# Ribonuclease VapC and a nanobody: questions about single and combined replacements

The target is ribonuclease VapC from an unclassified Curtobacterium; the binder is a nanobody, and both are numbered sequentially along the chains shown.

Target sequence: MITLDANVMIARFDHHDASHERAVDVLDHHEWEEYLTSAVTLAEALVHPARISAVTKALRDLESLNILVVPVEDDDPVGIAALCARHQLQTPDAVVLHTAITTSDALVTFDTRLARAARAAGFPVIERAPGEPDWGPLIAA

Starting nanobody, the first reference: QVQLVESGGGLVQAGGSLRLSCAASGSSSRILRMGWYRQAPGKQRELVAAIIDNGNIRYADSVKGRFTLSRDNAKNTVYLQMNSLKPEDTAVYYCNVITSRRYWGQGTQVTVSS

Predicted complex (target, then binder):
């Protein structure tokens, strides 16, 4: 199971996105994985579609990937806040990282700051194809 | 706090059948997904079959046509009917449940003798 960041989902379905081919390549390499995201992360990915009245199309595109949407529950806020504090993350980035840690084997993101935070937390991150998760300082130590 | 109770594993001859069950209890959150993974010695854990809350079912290619996943929503229980078992199906089978978190069962051994 792998958790997808908003920038991965956006880039996958926007062929004008600078990371479009990167998103296609990484997801094709991991085609046998099950995909997850946070409900908050999905909302992030839908902001631009909402501005241009294209939410229905965006949801159809995302449905084609069979992405499981994980809710934020009453027992998640403490863990999210700890990630914000420890890694100086904004709440949306901490939410998707928390979802990855609690549900998945790796996080997929194109955000270099979030990728660094995931590695610092000892959690595998996928930034590109062909990629194994970067095991970072936890393995090197 | 989800608790998973697995049953139905054992030893069977090639070509035989087994039925695994997994009952989930103690969830205050909606169950988004229930399914089975398996792990043979020295191998990575792999998906066998899963059902999501809309009723869609996914099977690994290696088990399609031989294994059937079903769900009893009243009991929060999934069943894996395993037919035409092969020695390569020998593994520990783990129940998996997703709510806002991922939960694993203790695992049940399935051994298929040739």
């Amino acid at each position: 199971m792998i958790t997808l960041d908003a920038n991965v989902m956006i880039a996958r379905f926007d062929h004008h996105d600078a990371s479009h081919e990167r998103a296609v390549d990484v997801l094709d390499h991991h085609e046998w994985e099950e995909y997850l995201t946070s409900a908050v992360t999905l909302a992030e990915a839908l902001v631009h579609p909402a501005r241009i009245s294209a939410v229905t199309k965006a949801l159809r595109d995302l449905e084609s990937l069979n992405i499981l949407v994980v809710p934020v529950e009453d027992d998640d806020p403490v863990g999210i806040a700890a990630l914000c504090a420890r890694h100086q993350l904004q709440t949306p980035d901490a939410v998707v990282l928390h979802t990855a840690i609690t549900t998945s084997d790796a996080l997929v993101t194109f955000d270099t700051r979030l990728a660094r935070a995931a590695r610092a937390a000892g959690f595998p991150v996928i930034e590109r194809a062909p990629g194994e998760p970067d095991w970072g300082p936890l393995i090197a130590a | 706090q989800v608790q998973l109770v697995e049953s139905g594993g054992g030893l069977v001859q090639a070509g035989g059948s087994l039925r695994l069950s997994c009952a989930a209890s103690g969830s205050s959150s909606r169950i988004l997904r229930m399914g089975w993974y398996r792990q043979a010695p020295g191998k990575q854990r792999e998906l066998v079959a899963a059902i999501i809350d809309n009723g869609n079912i996914r099977y690994a290619d290696s088990v399609k046509g031989r294994f059937t996943l079903s769900r009893d929503n009243a009991k929060n229980t999934v069943y894996l009917q395993m037919n035409s078992l092969k020695p390569e199906d020998t593994a520990v089978y783990y129940c998996n449940v997703i709510t806002s978190r991922r939960y694993w069962g203790q695992g049940t051994q399935v051994t298929v003798s040739s």

Every structure and every binding outcome described here is computed, and none has been measured.

## R58->T

Problem: R58 lies in CDR2 of the nanobody. What happens when threonine, shorter and uncharged, takes its place?

Solution: Predicted binding is unchanged, so the reference keeps R58. The arginine side chain hydrogen-bonds to the backbone of target W32, while T58 makes no lasting contact with the target. Binder R33 also loses its contact with target M1. The hydrogen bond at position 58 probably adds little by itself.

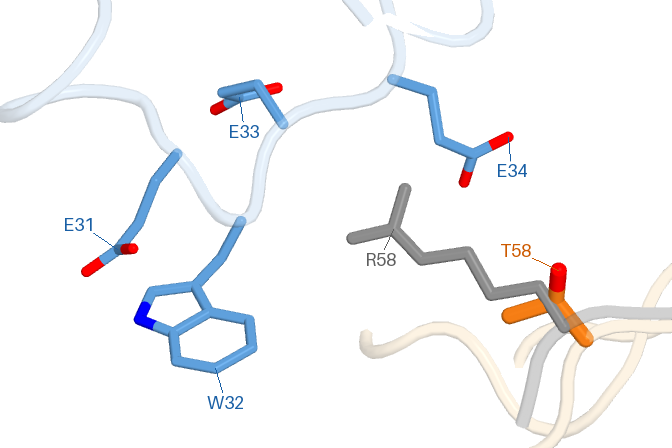
Close-up of R58->T, with the old side chain gray, the new one orange and target residues E31, W32, E33 and E34 blue. Here and below, any dashes link polar atoms that lie close in one sampled model; the discussion ignores those that don't recur across predictions.

## R33->Y, I98->W, R101->Y, R102->L

Problem: One variant changes four nanobody residues, R33 in CDR1 and I98, R101 and R102 in CDR3. How does it compare with the reference?

Solution: It underperforms by a wide margin in silico, and the reference stands. In the reference, R33 pairs with target E34, I98 touches M1, R101 pairs with D75 and D76, and R102 pairs with D105. The variant's placement is too uncertain to read new contacts. Removing three positive charges facing acidic residues may contribute, but the four replacements cannot be separated here.

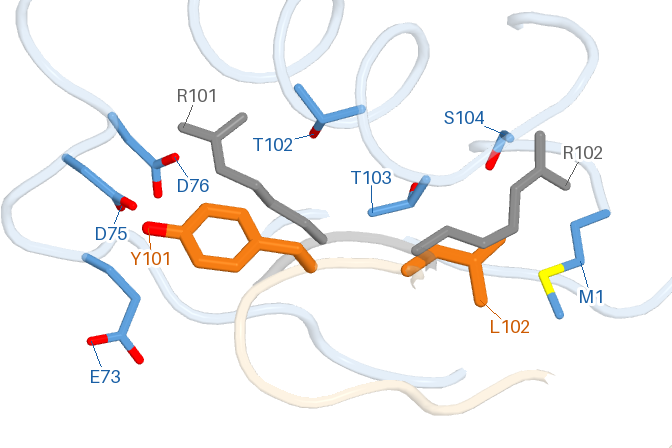
Close-up of R101->Y and R102->L, with the variant laid onto the earlier design's pose and target residues M1, E73, D75, D76, T102, T103 and S104 shown.

## R58->K

Problem: Lysine keeps the positive charge of R58 in CDR2 but has a different end group. Does the exchange matter?

Solution: Predicted affinity neither rises nor falls, and R58 stays in the reference. K58 still hydrogen-bonds to the backbone of target W32. Elsewhere, binder Y37 loses its contact with M1 and its hydrogen bond to E34. The retained bond at position 58 is consistent with the level result, though the Y37 losses show no visible cost.

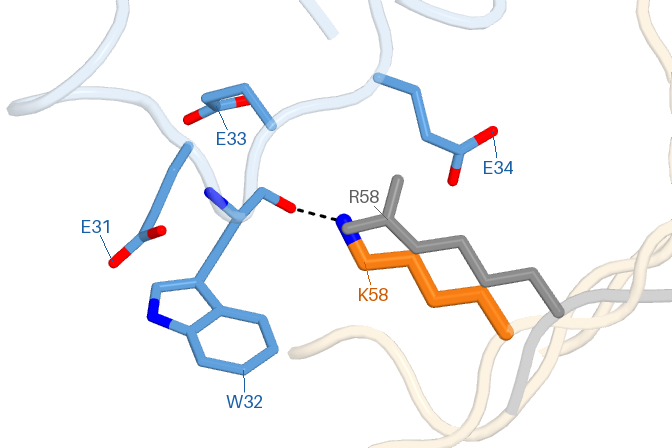
Close-up of R58->K, showing target residues E31, W32, E33 and E34.

## S100->R

Problem: S100 is a small polar residue in CDR3. What does a long, positively charged arginine do there?

Solution: This replacement is predicted to weaken binding greatly, so S100 is kept. Serine merely touches target E73. R100 gains salt bridges with E73, D75 and D76, and its backbone hydrogen-bonds to T102, yet neighboring binder R101 loses its bonds to D75. A likely reason is that two bulky, like-charged arginines compete for the same acidic patch.

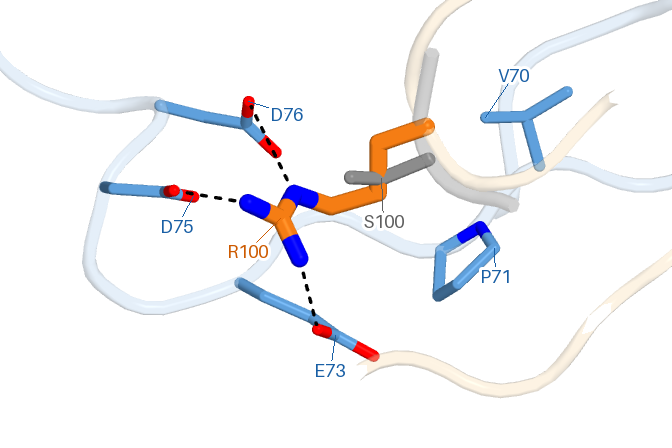
Close-up of S100->R beside target residues V70, P71, E73, D75 and D76.

## S100->M

Problem: At the same CDR3 position, how does a longer, nonpolar side chain compare with serine?

Solution: The variant falls far below the reference in predicted binding, and S100 remains. Serine's contact with target E73 is known from the reference, but the methionine variant has no reliable placement from which to read its contacts. A nonpolar side chain is probably a poor match for the acidic surroundings of E73, D75 and D76.

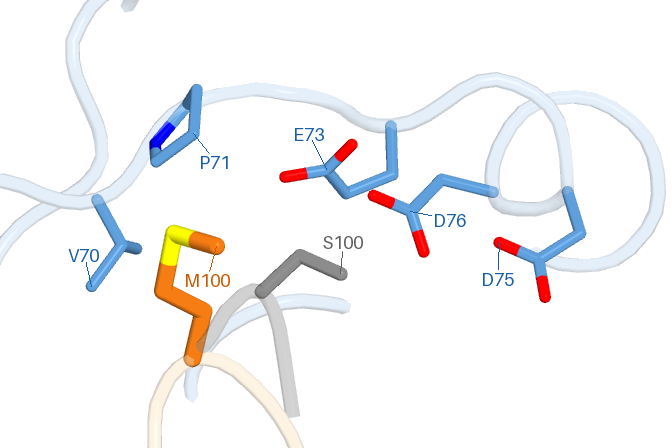
Close-up of S100->M, with target residues V70, P71, E73, D75 and D76 drawn.

## R101->Y

Problem: R101 is a charged CDR3 residue. Can an aromatic, uncharged tyrosine stand in for it?

Solution: Predicted binding holds level, and the reference retains R101. The arginine has salt bridges with target D75 and D76, a hydrogen bond to the backbone of D75 and a contact with T102. Y101 keeps only the T102 contact, while the backbone of binder S100 gains a hydrogen bond to T102. The kept and gained contacts may offset the lost charge pairing.

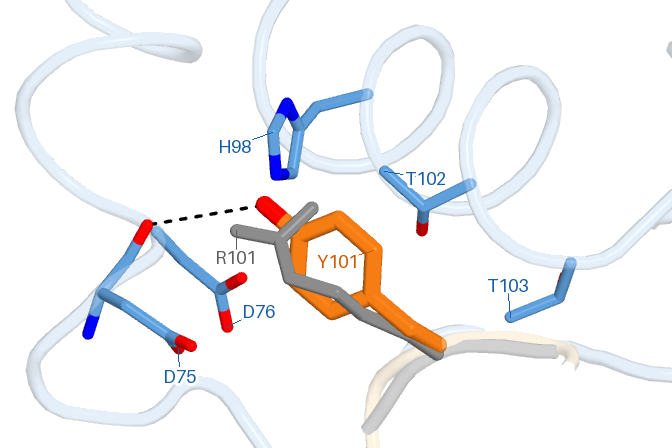
Close-up of R101->Y, with target residues D75, D76, H98, T102 and T103 in view.

## R58->G

Problem: Glycine removes the side chain of R58 in CDR2 altogether. Where does that leave the variant?

Solution: It underperforms the reference in silico, so R58 stays. The hydrogen bond to the backbone of target W32 disappears, and G58 makes no lasting contact. Threonine loses that bond too without a predicted penalty, so contacts alone do not explain the drop. Glycine's extra backbone flexibility is one possible reason.

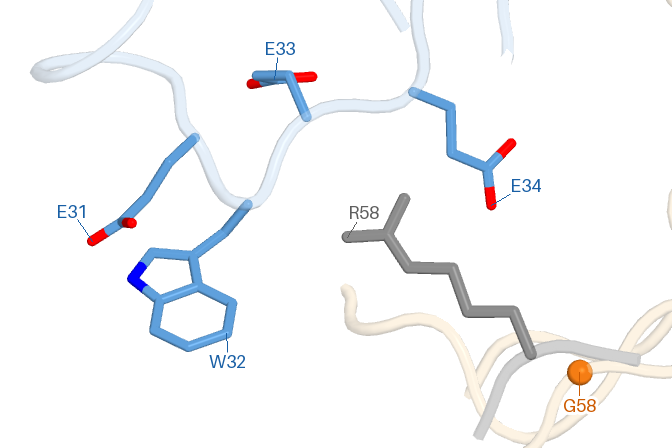
Close-up of R58->G and target residues E31, W32, E33 and E34.

## R102->K

Problem: R102 sits in CDR3. Is another positively charged residue an adequate replacement?

Solution: Predicted affinity falls, and R102 is retained. Arginine forms a salt bridge with target D105, hydrogen-bonds to the backbone of T103 and S104, and touches M1, T103 and S104. K102 keeps the backbone-to-backbone hydrogen bond with T102 and a contact with T103, but loses the rest. Binder Y37 also loses its contacts with M1 and E34. Positive charge alone seems insufficient; arginine's larger, multiply bonding end group appears to suit this site better.

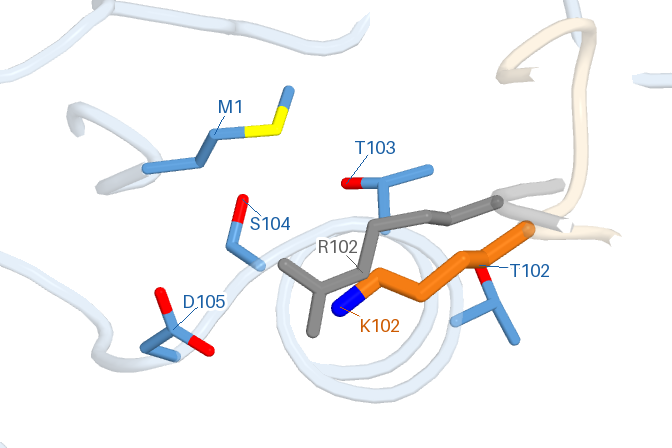
Close-up of R102->K with target residues M1, T102, T103, S104 and D105.

## S100->N

Problem: Asparagine is polar, uncharged and only slightly larger than serine. What does it do at CDR3 position 100?

Solution: This variant outperforms the reference in silico and becomes the new reference, carrying N100. The contact with target E73 remains, and the side chain adds hydrogen bonds to D75 and D76. The backbone of N100 also hydrogen-bonds to T102. A compact polar group probably suits this acidic patch without crowding R101.

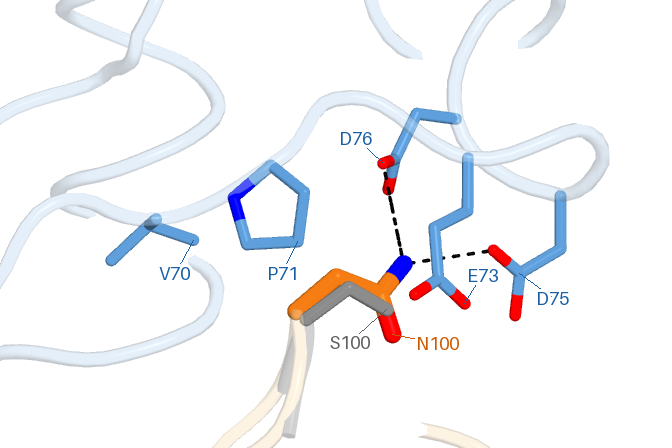
Close-up of S100->N, showing target residues V70, P71, E73, D75 and D76.

## L32->F, I52->T, I98->V, N100->Y

Problem: Four replacements are made together, in CDR1 (L32), CDR2 (I52) and CDR3 (I98 and N100). What is their joint effect?

Solution: Predicted binding is sharply reduced, and none is carried forward. F32 trades target V70 for L68 and P71, T52 makes no lasting contact, and V98 has only faint contacts where I98 touched M1. Y100 touches P71, E73, D75 and D76, but keeps a hydrogen bond only to D75. Binder Y37 loses M1. Weaker polar bonding at position 100 may contribute, but no single replacement can be blamed.

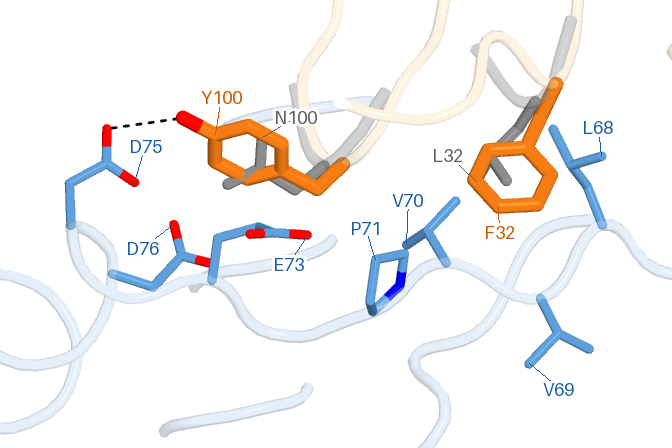
Close-up of N100->Y and L32->F near target residues L68, V69, V70, P71, E73, D75 and D76.

## L32->I

Problem: Isoleucine is about as large and nonpolar as leucine, but branches differently. Does this matter at CDR1 position 32?

Solution: The replacement is predicted to strengthen binding, and I32 joins N100 in the new reference. L32 touches target V70; I32 touches both L68 and V70. Binder Y37 also gains a contact with E34, and N100 gains one with P71. The broader nonpolar contact likely helps.

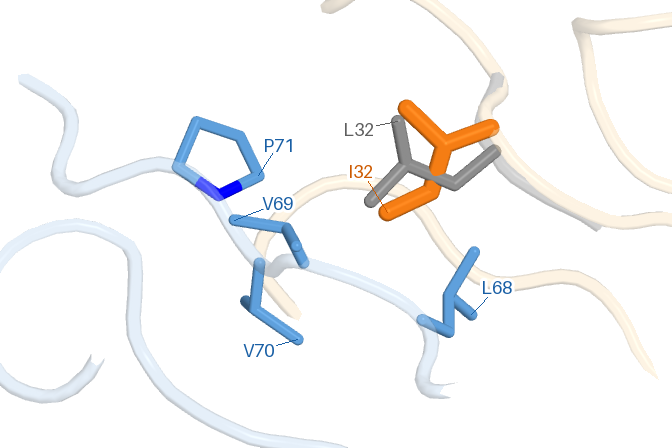
Close-up of L32->I with target residues L68, V69, V70 and P71.

## R33->M, I52->H, D53->S, N56->Y

Problem: One variant alters R33 in CDR1 and three residues of CDR2, I52, D53 and N56. How does this group perform?

Solution: Predicted binding is improved, and all four replacements enter the new reference. M33 gives up the salt bridge with target E34 but still touches L68. H52 hydrogen-bonds to E34 and touches N66 and L68, while Y56 hydrogen-bonds to N66 and rests against it. S53, like D53, makes no lasting contact. Binder R58 gains a salt bridge with E34, though Y37 loses its E34 contacts. New polar bonds may outweigh those lost, but the gain belongs to the group.

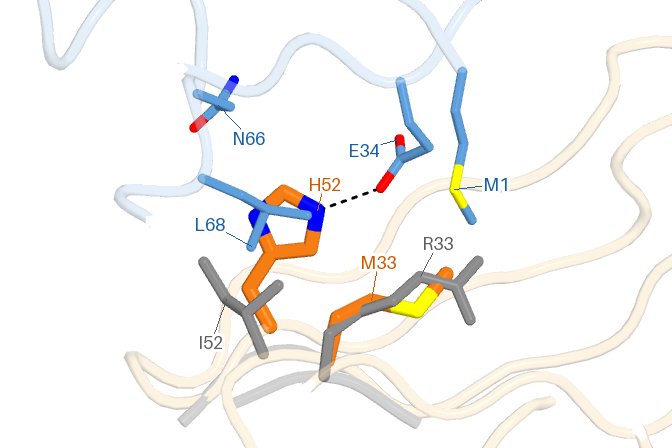
Close-up of R33->M and I52->H, with target residues M1, E34, N66 and L68 drawn.

## R101->H

Problem: Histidine is smaller than arginine and carries less positive charge at neutral pH. How does it fare at CDR3 position 101?

Solution: The variant matches the reference in predicted binding, so R101 stays. H101 replaces the salt bridges with target D75 and D76 by a hydrogen bond to D76, and keeps the contact with T102. The backbone bond from binder N100 to T102 is lost. As with tyrosine, full charge at position 101 appears dispensable.

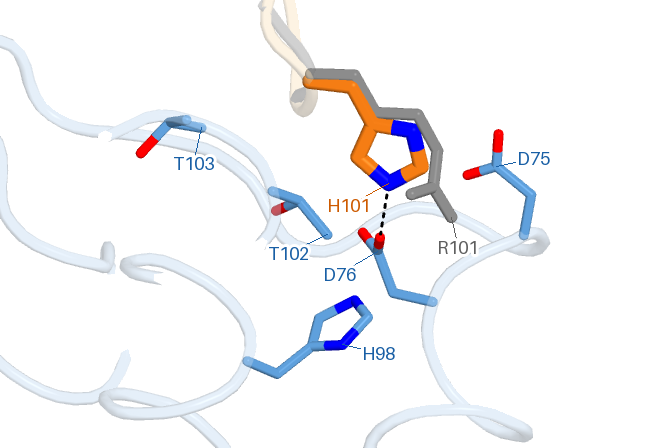
Close-up of R101->H, showing target residues D75, D76, H98, T102 and T103.

## Y56->R, Y59->E, N100->T, R102->E

Problem: Two CDR2 residues, Y56 and Y59, change together with N100 and R102 in CDR3. What follows?

Solution: The variant is predicted to bind far less well, and the reference is kept intact. There, Y56 bonds to target N66, Y59 lies loosely near W32, N100 bonds to D75 and D76, and R102 pairs with D105. No dependable placement shows what the new residues do. Reversing the charge at position 102 would be expected to repel D105, but its share of the loss is unknown.

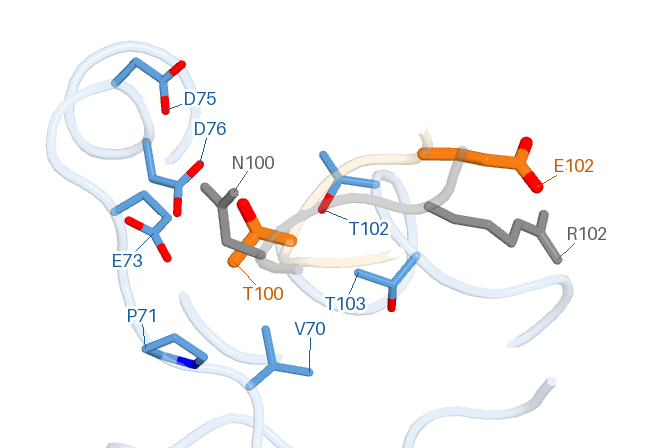
Close-up of N100->T and R102->E by target residues V70, P71, E73, D75, D76, T102 and T103.

## H52->L

Problem: Leucine at CDR2 position 52 offers a nonpolar side chain in place of histidine. Is polarity important here?

Solution: Predicted affinity drops, and H52 remains. L52 still touches target N66 and L68, but the hydrogen bond to E34 is gone. Binder M33 gains M1, while Y37 loses M1, Y56 loses its hydrogen bond to N66 and D61 loses W32. The missing polar link to E34 is a plausible reason.

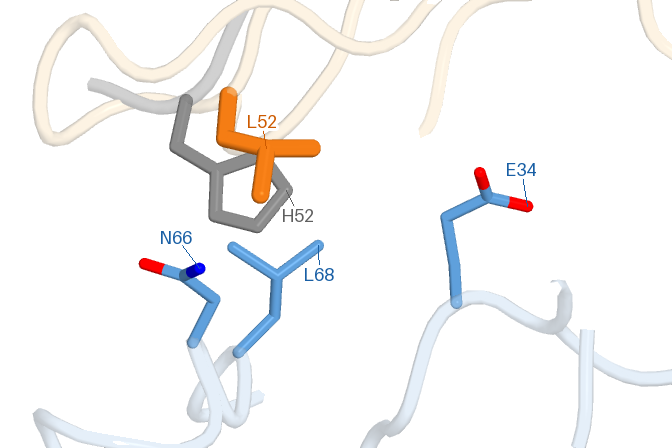
Close-up of H52->L with target residues E34, N66 and L68.

## I32->H

Problem: Histidine brings a polar ring to CDR1 position 32. Can it replace isoleucine?

Solution: Predicted binding is essentially the same, so I32 is kept. The isoleucine touches target L68 and V70. H32 instead hydrogen-bonds to the backbone of V69 and touches V70 and P71. Binder S29 loses E73, Y37 loses M1, and Y56 loses its bond to N66. The new hydrogen bond may compensate for the lost contacts.

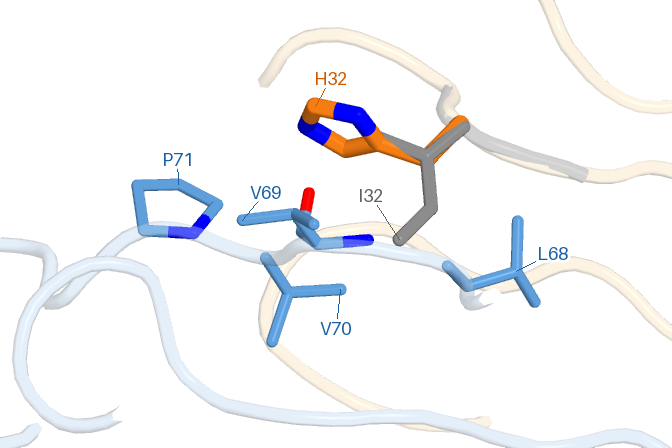
Close-up of I32->H beside target residues L68, V69, V70 and P71.

## The final design

The last reference is the overall best: it carries L32->I, R33->M, I52->H, D53->S, N56->Y and S100->N, and its predicted binding is far better than the start's.

Final nanobody: QVQLVESGGGLVQAGGSLRLSCAASGSSSRIIMMGWYRQAPGKQRELVAAIHSNGYIRYADSVKGRFTLSRDNAKNTVYLQMNSLKPEDTAVYYCNVITNRRYWGQGTQVTVSS

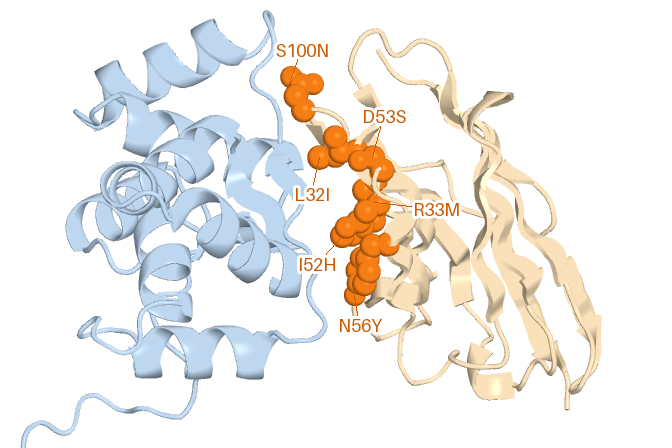
The whole final complex, with the target pale blue, the binder pale orange and the side chains that differ from the start as orange spheres.

## What this target wants from a binder

The predictions favor a compact, polar residue at binder position 100, facing target E73, D75 and D76. Asparagine outperforms serine there; arginine and methionine fare far worse. Tyrosine and threonine appear only in failing groups, so their own effects remain open.

At position 102, they favor arginine, which reaches D105 and the T102–S104 stretch. Lysine is a weaker substitute; leucine and glutamate were tested only in groups. Position 101 is more tolerant: arginine, tyrosine and histidine are predicted to perform alike.

Position 32 suits a side chain that fits the nonpolar L68 and V70 surface. Isoleucine is favored over leucine, and histidine matches it by bonding to the V69 backbone. At position 52, histidine is favored over leucine, consistent with a polar link to E34 beside the L68 contact. M33 and Y56 belong to an improved group, but their separate value is unproven.

Position 58 accepts arginine, lysine or threonine in the starting context, while glycine is best avoided. Above all, more contacts do not guarantee better predicted binding: R100 gains several and still falls far behind.